Scientist: We have a nanobody against a phage tail assembly chaperone from Rhizobium, possibly just one domain of it.

The target is: MPEEAEPQGWDGYLWRAWNALKFDRNYPGMGGETPISYTAYARYADDHGIRGEEFEFFLKMMQAIDDEWLSWRAEQRRREEEASKNRRNA

The starting design is: QVQLVESGGGLVQAGGSLRLSCAASGSGSGPPLVGWYRQAPGKQRELVAAILTRTLSYYADSVKGRFTLSRDNAKNTVYLQMNSLKPEDTAVYYCNVLADGDYWGQGTQVTVSS

Folding the sequences together gives this model.
Amino acid sequence: MPEEAEPQGWDGYLWRAWNALKFDRNYPGMGGETPISYTAYARYADDHGIRGEEFEFFLKMMQAIDDEWLSWRAEQRRREEEASKNRRNA
Amino acid sequence: QVQLVESGGGLVQAGGSLRLSCAASGSGSGPPLVGWYRQAPGKQRELVAAILTRTLSYYADSVKGRFTLSRDNAKNTVYLQMNSLKPEDTAVYYCNVLADGDYWGQGTQVTVSS
């Protein structure tokens, strides 16, 4: 089902911010990726003059983006694990 | 590893329409974050439109109201519908996918004649 577009000026900078921060997280050897830390968001926001209510909006939206990405990654990891089992059992 | 195939570019008269496609390799769900950039000769590449979440998308001011993103999760394909095209939309359009790394398509040329 197609996704609908929503017009927001802040969405462009959210894309750029996520690109800057997407690897600023833990990658544990056995588990999945952790969320991007509050500290990473706070430092990025400080460097770019994002403060007050704009920071609250920034944080909320960035965490929503990261939640969807983390969910996708969890599914990819599950599929990789199943594929590995199938190769060993074949 | 993700391989991307862009299609749908071409030559069109001003006021016309084109639909670009960005298909990711494999079946199942594709990465959630997908963006379209464009680069005209002699200019810097610019972000044109992007899907950030299932309900949140970005459009550059220059294309708002004319370009629309959509996604077909069953085909792992993102579309950019470009209506009311203008000569200034002439560029190579690139699909960018933010997965476990940055992945880019080969680019598809869009040429809008006046």

How does it sit?

Colleague: Mostly against target helices. Numbering sequentially along each chain, the binder's Leu33 in CDR1, Leu52 in CDR2 and Leu98 in CDR3 all touch the target's Trp15, as do framework residues Tyr37, Leu47 and Ala50. CDR1 also lies against the target's Trp69 and Trp72, while the binder's Arg54 and Asp102 form salt bridges with Glu68 and Lys22, respectively. All structures and binding changes here are computed, not measured in a lab.

Scientist: Say we put G101S into CDR3. Gain, loss, or no real change in binding?

Colleague: A large predicted loss. The binder's Gly101 only grazes the target's Phe23, and with serine no reliable pose emerges. Perhaps the loop needs a backbone shape that glycine adopts more easily.

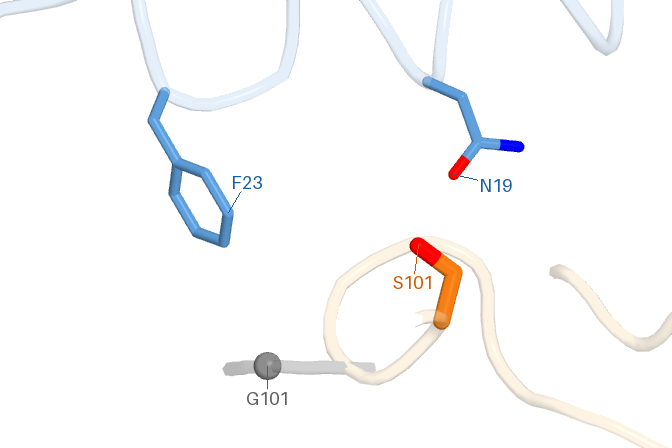
G101S, laid onto the parent's pose near the target's Asn19 and Phe23, with the old side chain gray, the new one orange and target residues blue. Each close-up shows one of several predicted models, with close polar atoms joined by dashes; the discussion ignores those that don't recur across predictions.

Scientist: Does G28L in CDR1 leave binding intact?

Colleague: Yes, predicted binding is essentially untouched. Gly28 brushes the target's Arg79, whereas leucine rests on Trp72, and the binder's Ser29 gains a hydrogen bond to Arg79. These contacts bring no clear benefit, so the starting design remains the parent, the best so far.

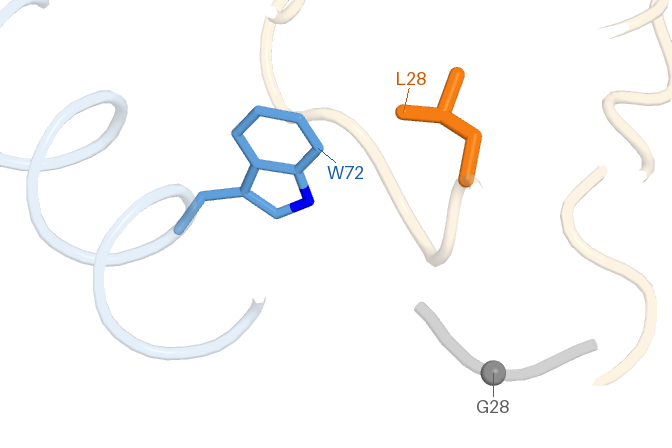
G28L beside the target's Trp72, with the old binder laid onto the new pose.

Scientist: Do L33P in CDR1 and R54S in CDR2 together weaken or strengthen the grip?

Colleague: They greatly weaken the predicted grip, leaving no dependable pose. Leu33 nestles among the target's Trp15, Trp18, Ile65 and Trp69, and Arg54 pairs with Glu68. Proline restricts the backbone and serine removes a charge, but their effects can't be separated.

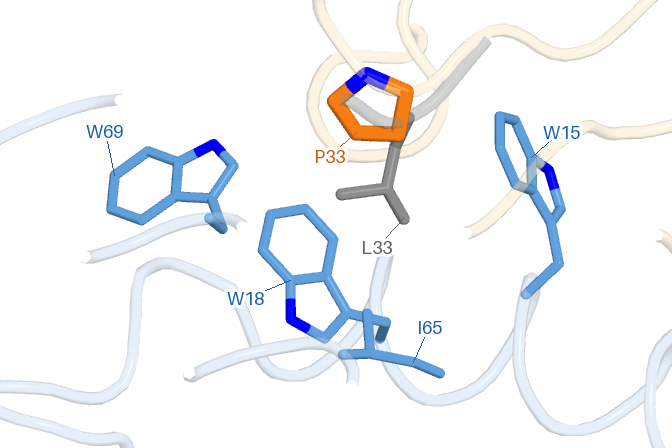
L33P, laid onto the parent's pose among the target's Trp15, Trp18, Ile65 and Trp69.

Scientist: Say we combine I51P in CDR2 with D102E in CDR3. Gain, loss, or little change?

Colleague: A large computed loss, with no settled pose. The binder's Ile51 hardly meets the target's Trp15, but proline could distort its strand. Glutamate keeps Asp102's charge while lengthening the side chain that pairs with the target's Lys22. Either could be responsible.

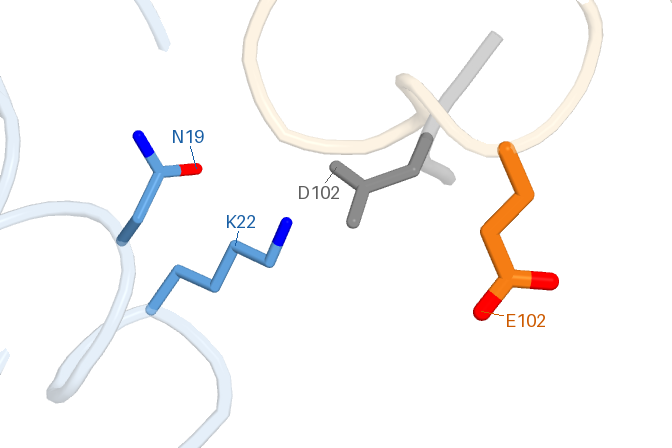
D102E near the target's Asn19 and Lys22.

Scientist: Does binding survive G35F in CDR1?

Colleague: No, it is predicted to suffer badly. Gly35 just skims the target's Trp15. Phenylalanine presses against Trp15 and Trp18, but the pose shifts, and the binder's Leu33, Ala50 and Leu98 all lose Trp15. The ring seems to take up space the existing fit depends on.

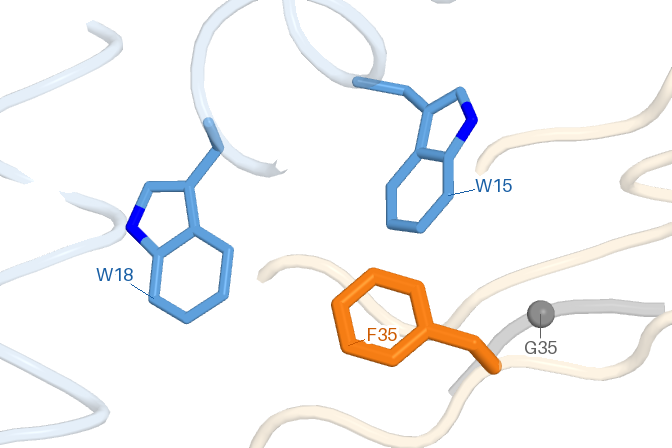
G35F beside the target's Trp15 and Trp18.

Scientist: Does G35Y weaken or strengthen the grip?

Colleague: It weakens it sharply in the prediction, and no convincing pose remains. Both aromatic replacements fare poorly, suggesting that glycine's value lies in leaving room beside the target's Trp15.

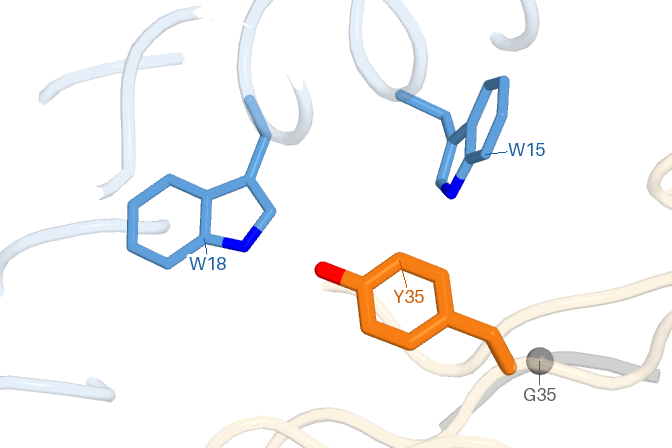
G35Y beside the target's Trp15 and Trp18.

Scientist: Say we introduce D100L in CDR3. Gain, loss, or neither?

Colleague: A large predicted loss. Asp100 scarcely touches the target's Phe23, while leucine lies against Trp69 in a shifted pose. The binder's Val2 and Val97 join the interface, but its Thr53 loses Glu68. The new hydrophobic contacts may come at the expense of a better overall fit.

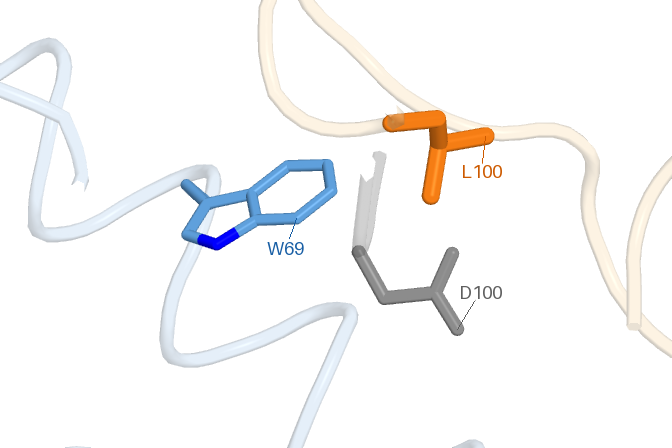
D100L beside the target's Trp69.

Scientist: Do L33I in CDR1 and L56A in CDR2 leave binding intact?

Colleague: No, they impair predicted binding. Isoleucine keeps Leu33's partners, and alanine gives up Leu56's faint touch on the target's Leu14 and Met61. The binder's Thr53 loses Ile65, and its Leu98 moves from Trp15 and Asn19 toward Lys22, Phe23 and Trp69. The cost can't be assigned to either mutation.

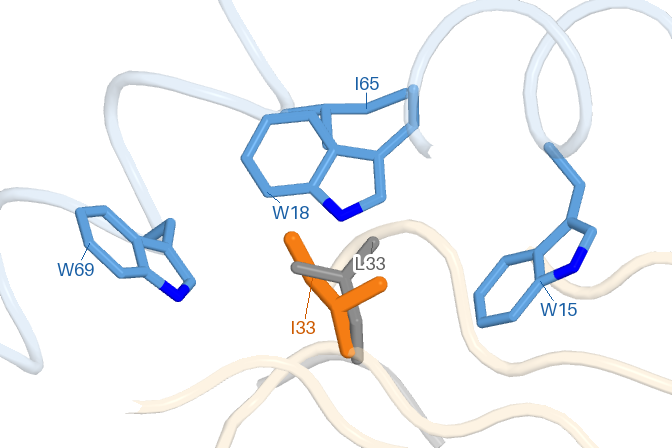
L33I among the target's Trp15, Trp18, Ile65 and Trp69.

Scientist: Is the grip weaker or stronger with L33Y?

Colleague: Much weaker, as modelled. Tyrosine reaches the target's Glu68 and hydrogen-bonds to the backbone of Ile65, but loses leucine's contact with Trp15. The binder's Thr53 also comes off Glu68. The ring is probably too bulky to sit well here.

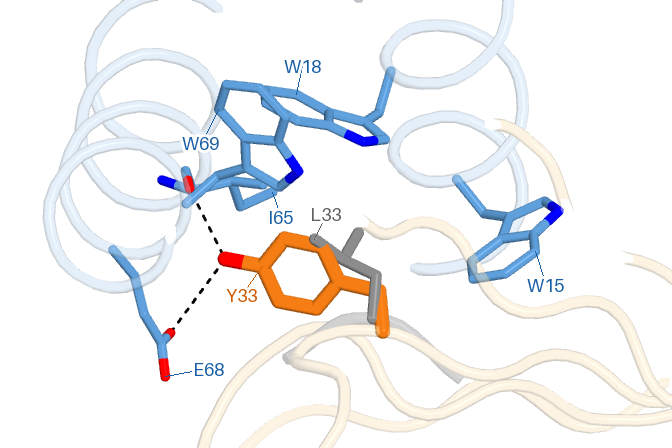
L33Y among the target's Trp15, Trp18, Ile65, Glu68 and Trp69.

Scientist: Say we make T55K in CDR2. Gain, loss, or no real change?

Colleague: No real change is predicted. Neither threonine nor lysine keeps a consistent contact with the target, so the added charge apparently has no partner.

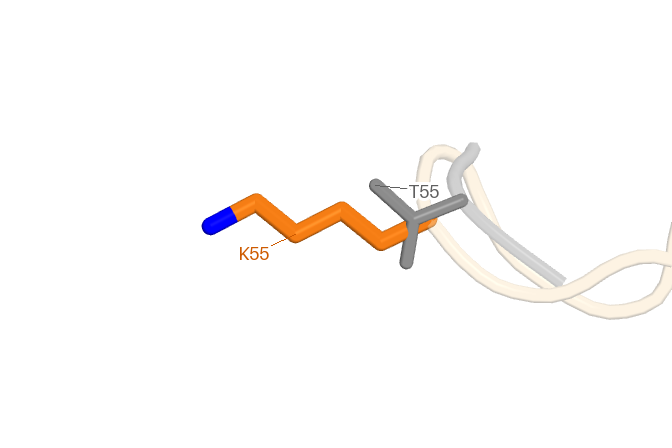
T55K, with no target residue close enough to be drawn.

Scientist: Does P32L in CDR1 preserve binding?

Colleague: No, computed binding falls steeply. Pro32 lies against the target's Trp69 and Trp72, and leucine trades Trp69 for Glu68. The binder's Pro31 also slips off Trp72, and its Arg54 no longer rests against Glu68. Proline's rigid ring may both fit the tryptophans and hold the loop in shape.

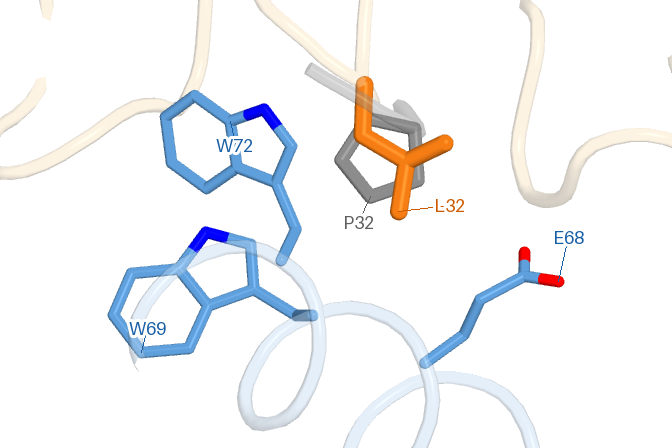
P32L near the target's Glu68, Trp69 and Trp72.

Scientist: Do L52F and Y59F, both in CDR2, loosen or tighten the grip?

Colleague: They are predicted to loosen it. Phe52 keeps leucine's contacts with the target's Leu14, Trp15 and Ile65, and position 59 has no stable contact either way. The binder's Arg54 loses its packing and backbone hydrogen bond with Glu68. Extra bulk at 52 might nudge the loop, but Y59F can't be excluded. The parent is still the starting design.

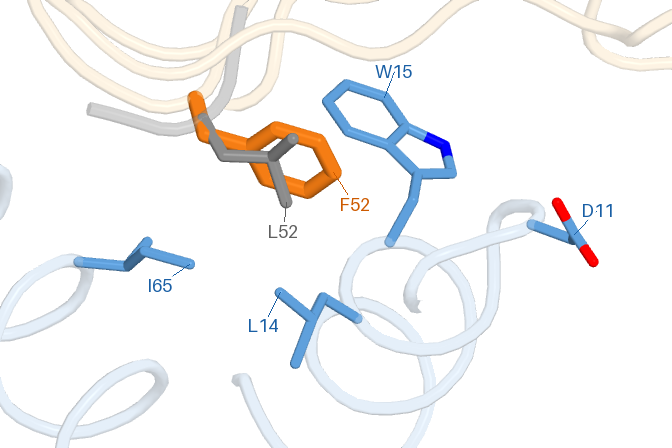
L52F near the target's Asp11, Leu14, Trp15 and Ile65.

Scientist: Say we use L52D. Gain, loss, or much the same?

Colleague: A large predicted loss, with no trustworthy pose. Leu52 covers the target's hydrophobic Leu14, Trp15 and Ile65. Burying a charge there is probably costly, especially with the acidic Asp11 and Glu68 nearby.

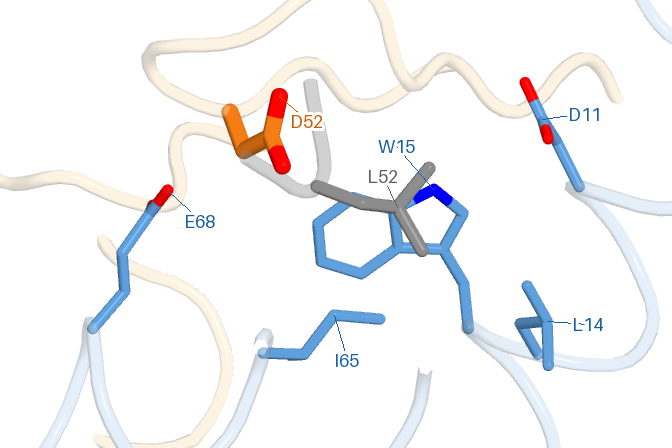
L52D near the target's Asp11, Leu14, Trp15, Ile65 and Glu68.

Scientist: Does G28D leave binding intact?

Colleague: Yes, it is essentially unchanged in the prediction. Aspartate turns glycine's glancing contact with the target's Arg79 into a salt bridge, and the binder's Ser29 hydrogen-bonds to Gln76. As with leucine, added contacts make little difference, perhaps because this edge is exposed to water. The mutation isn't kept.

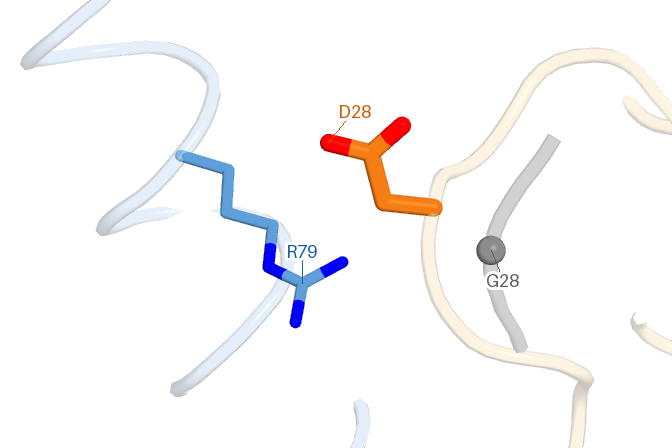
G28D beside the target's Arg79.

Scientist: Does L56R in CDR2 weaken or strengthen the grip?

Colleague: It strengthens the predicted grip. Leu56 only brushes the target's Leu14 and Met61, whereas arginine lies along Met61 and forms a salt bridge with Asp11. The binder's Leu52 also gains contact with Asp11. A long side chain with a positive tip seems to suit this mixed hydrophobic and acidic patch. This variant becomes the parent.

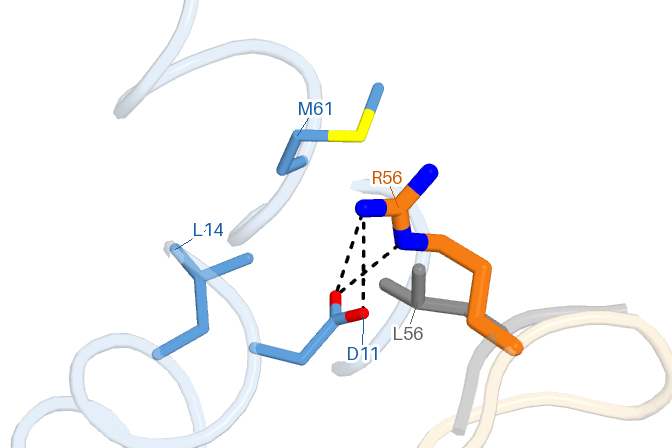
L56R near the target's Asp11, Leu14 and Met61.

Scientist: Say we add L33Q to that parent. Gain, loss, or no real change?

Colleague: A predicted gain. Glutamine gives up the target's Trp69 but keeps Trp15, Trp18 and Ile65, and hydrogen-bonds to Ile65's backbone. Tyrosine makes such a bond too but loses Trp15, so the advantage may be a slimmer side chain that does both. The binder's Arg54 regains its salt bridge to Glu68, and its Leu98 exchanges Trp15 and Asn19 for Lys22 and Phe23. The parent now carries L56R and L33Q.

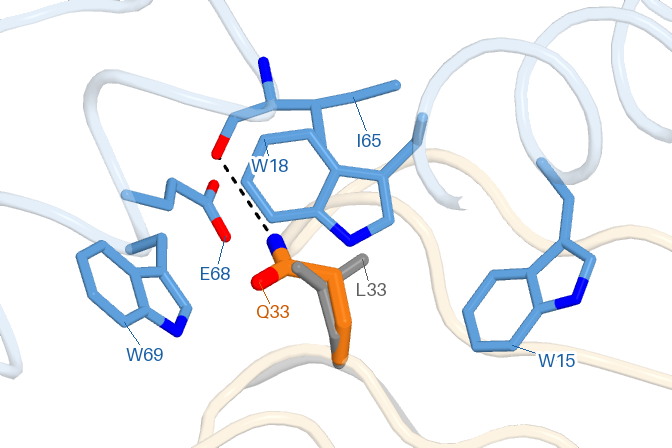
L33Q among the target's Trp15, Trp18, Ile65, Glu68 and Trp69.

Scientist: Does binding hold up with R54K?

Colleague: Yes, predicted binding barely moves. Lysine loses arginine's salt bridge with the target's Glu68 but keeps the packing and backbone hydrogen bond, suggesting the bridge itself adds little. The parent retains Arg54.

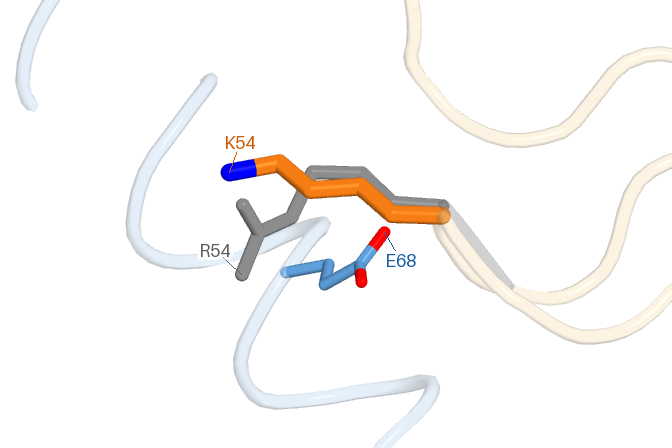
R54K beside the target's Glu68.

Scientist: Does R54K together with L98F in CDR3 weaken or strengthen the grip?

Colleague: The pair is predicted to strengthen it. Lys54 behaves as before. Phe98 keeps leucine's contacts with the target's Trp18, Lys22, Phe23 and Trp69, including the backbone hydrogen bond to Trp69, and the binder's Pro32 gains Glu68. Since R54K alone changes little, L98F probably drives the gain, though it appears only alongside Lys54. The partners are unchanged, so a better fit of the ring in this aromatic pocket is only an inference. Both mutations are kept.

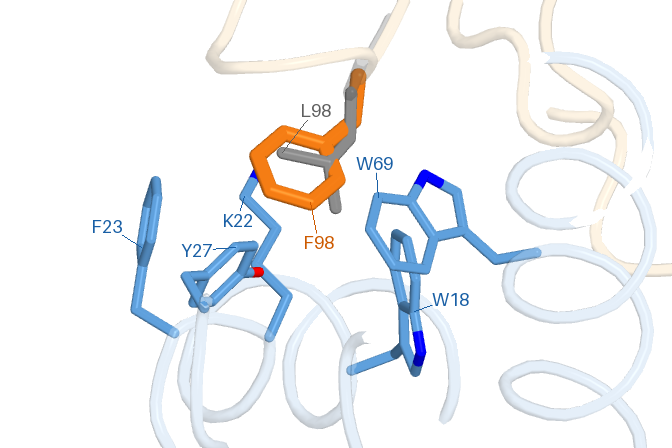
L98F among the target's Trp18, Lys22, Phe23, Tyr27 and Trp69.

Scientist: Which design comes out best overall?

Colleague: That last variant, carrying L33Q, R54K, L56R and L98F. Its interface is modelled with confidence, and it is predicted to bind far better than the starting design.

Its sequence is: QVQLVESGGGLVQAGGSLRLSCAASGSGSGPPQVGWYRQAPGKQRELVAAILTKTRSYYADSVKGRFTLSRDNAKNTVYLQMNSLKPEDTAVYYCNVFADGDYWGQGTQVTVSS

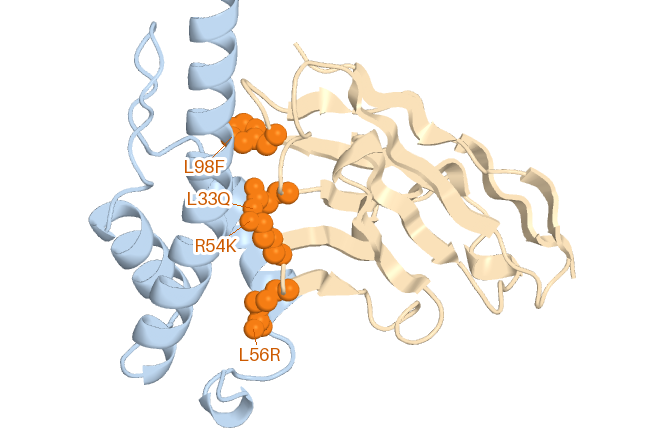
The whole final complex, with the target pale blue, the binder pale orange and the side chains that differ from the start as orange spheres.

Scientist: So what does this target want from a binder?

Colleague: The predictions favor a close fit around its Trp15, Trp18, Ile65, Trp69 and Trp72. On the binder, that means proline at 32 against the tryptophans, glutamine at 33 to combine packing with a hydrogen bond, leucine at 52 on the hydrophobic patch, and phenylalanine at 98 in the aromatic pocket. Tyr37, Leu47 and Ala50 complete the seat for the target's Trp15.

Around that core, they favor arginine at binder position 56 to reach the target's Asp11 and Met61, and accept arginine or lysine at 54 against Glu68. The binder's Asp102 still pairs with the target's Lys22. Binder positions 28 and 55 tolerate the changes tried but offer no clear gain.

They argue against aromatic bulk at binder positions 33 and 35, a negative charge at 52, and leucine at 32. They also favor keeping Gly35, Asp100 and Gly101, which barely meet the target yet seem to support the pose. New contacts are expected to help only when the fit around the target's tryptophans survives.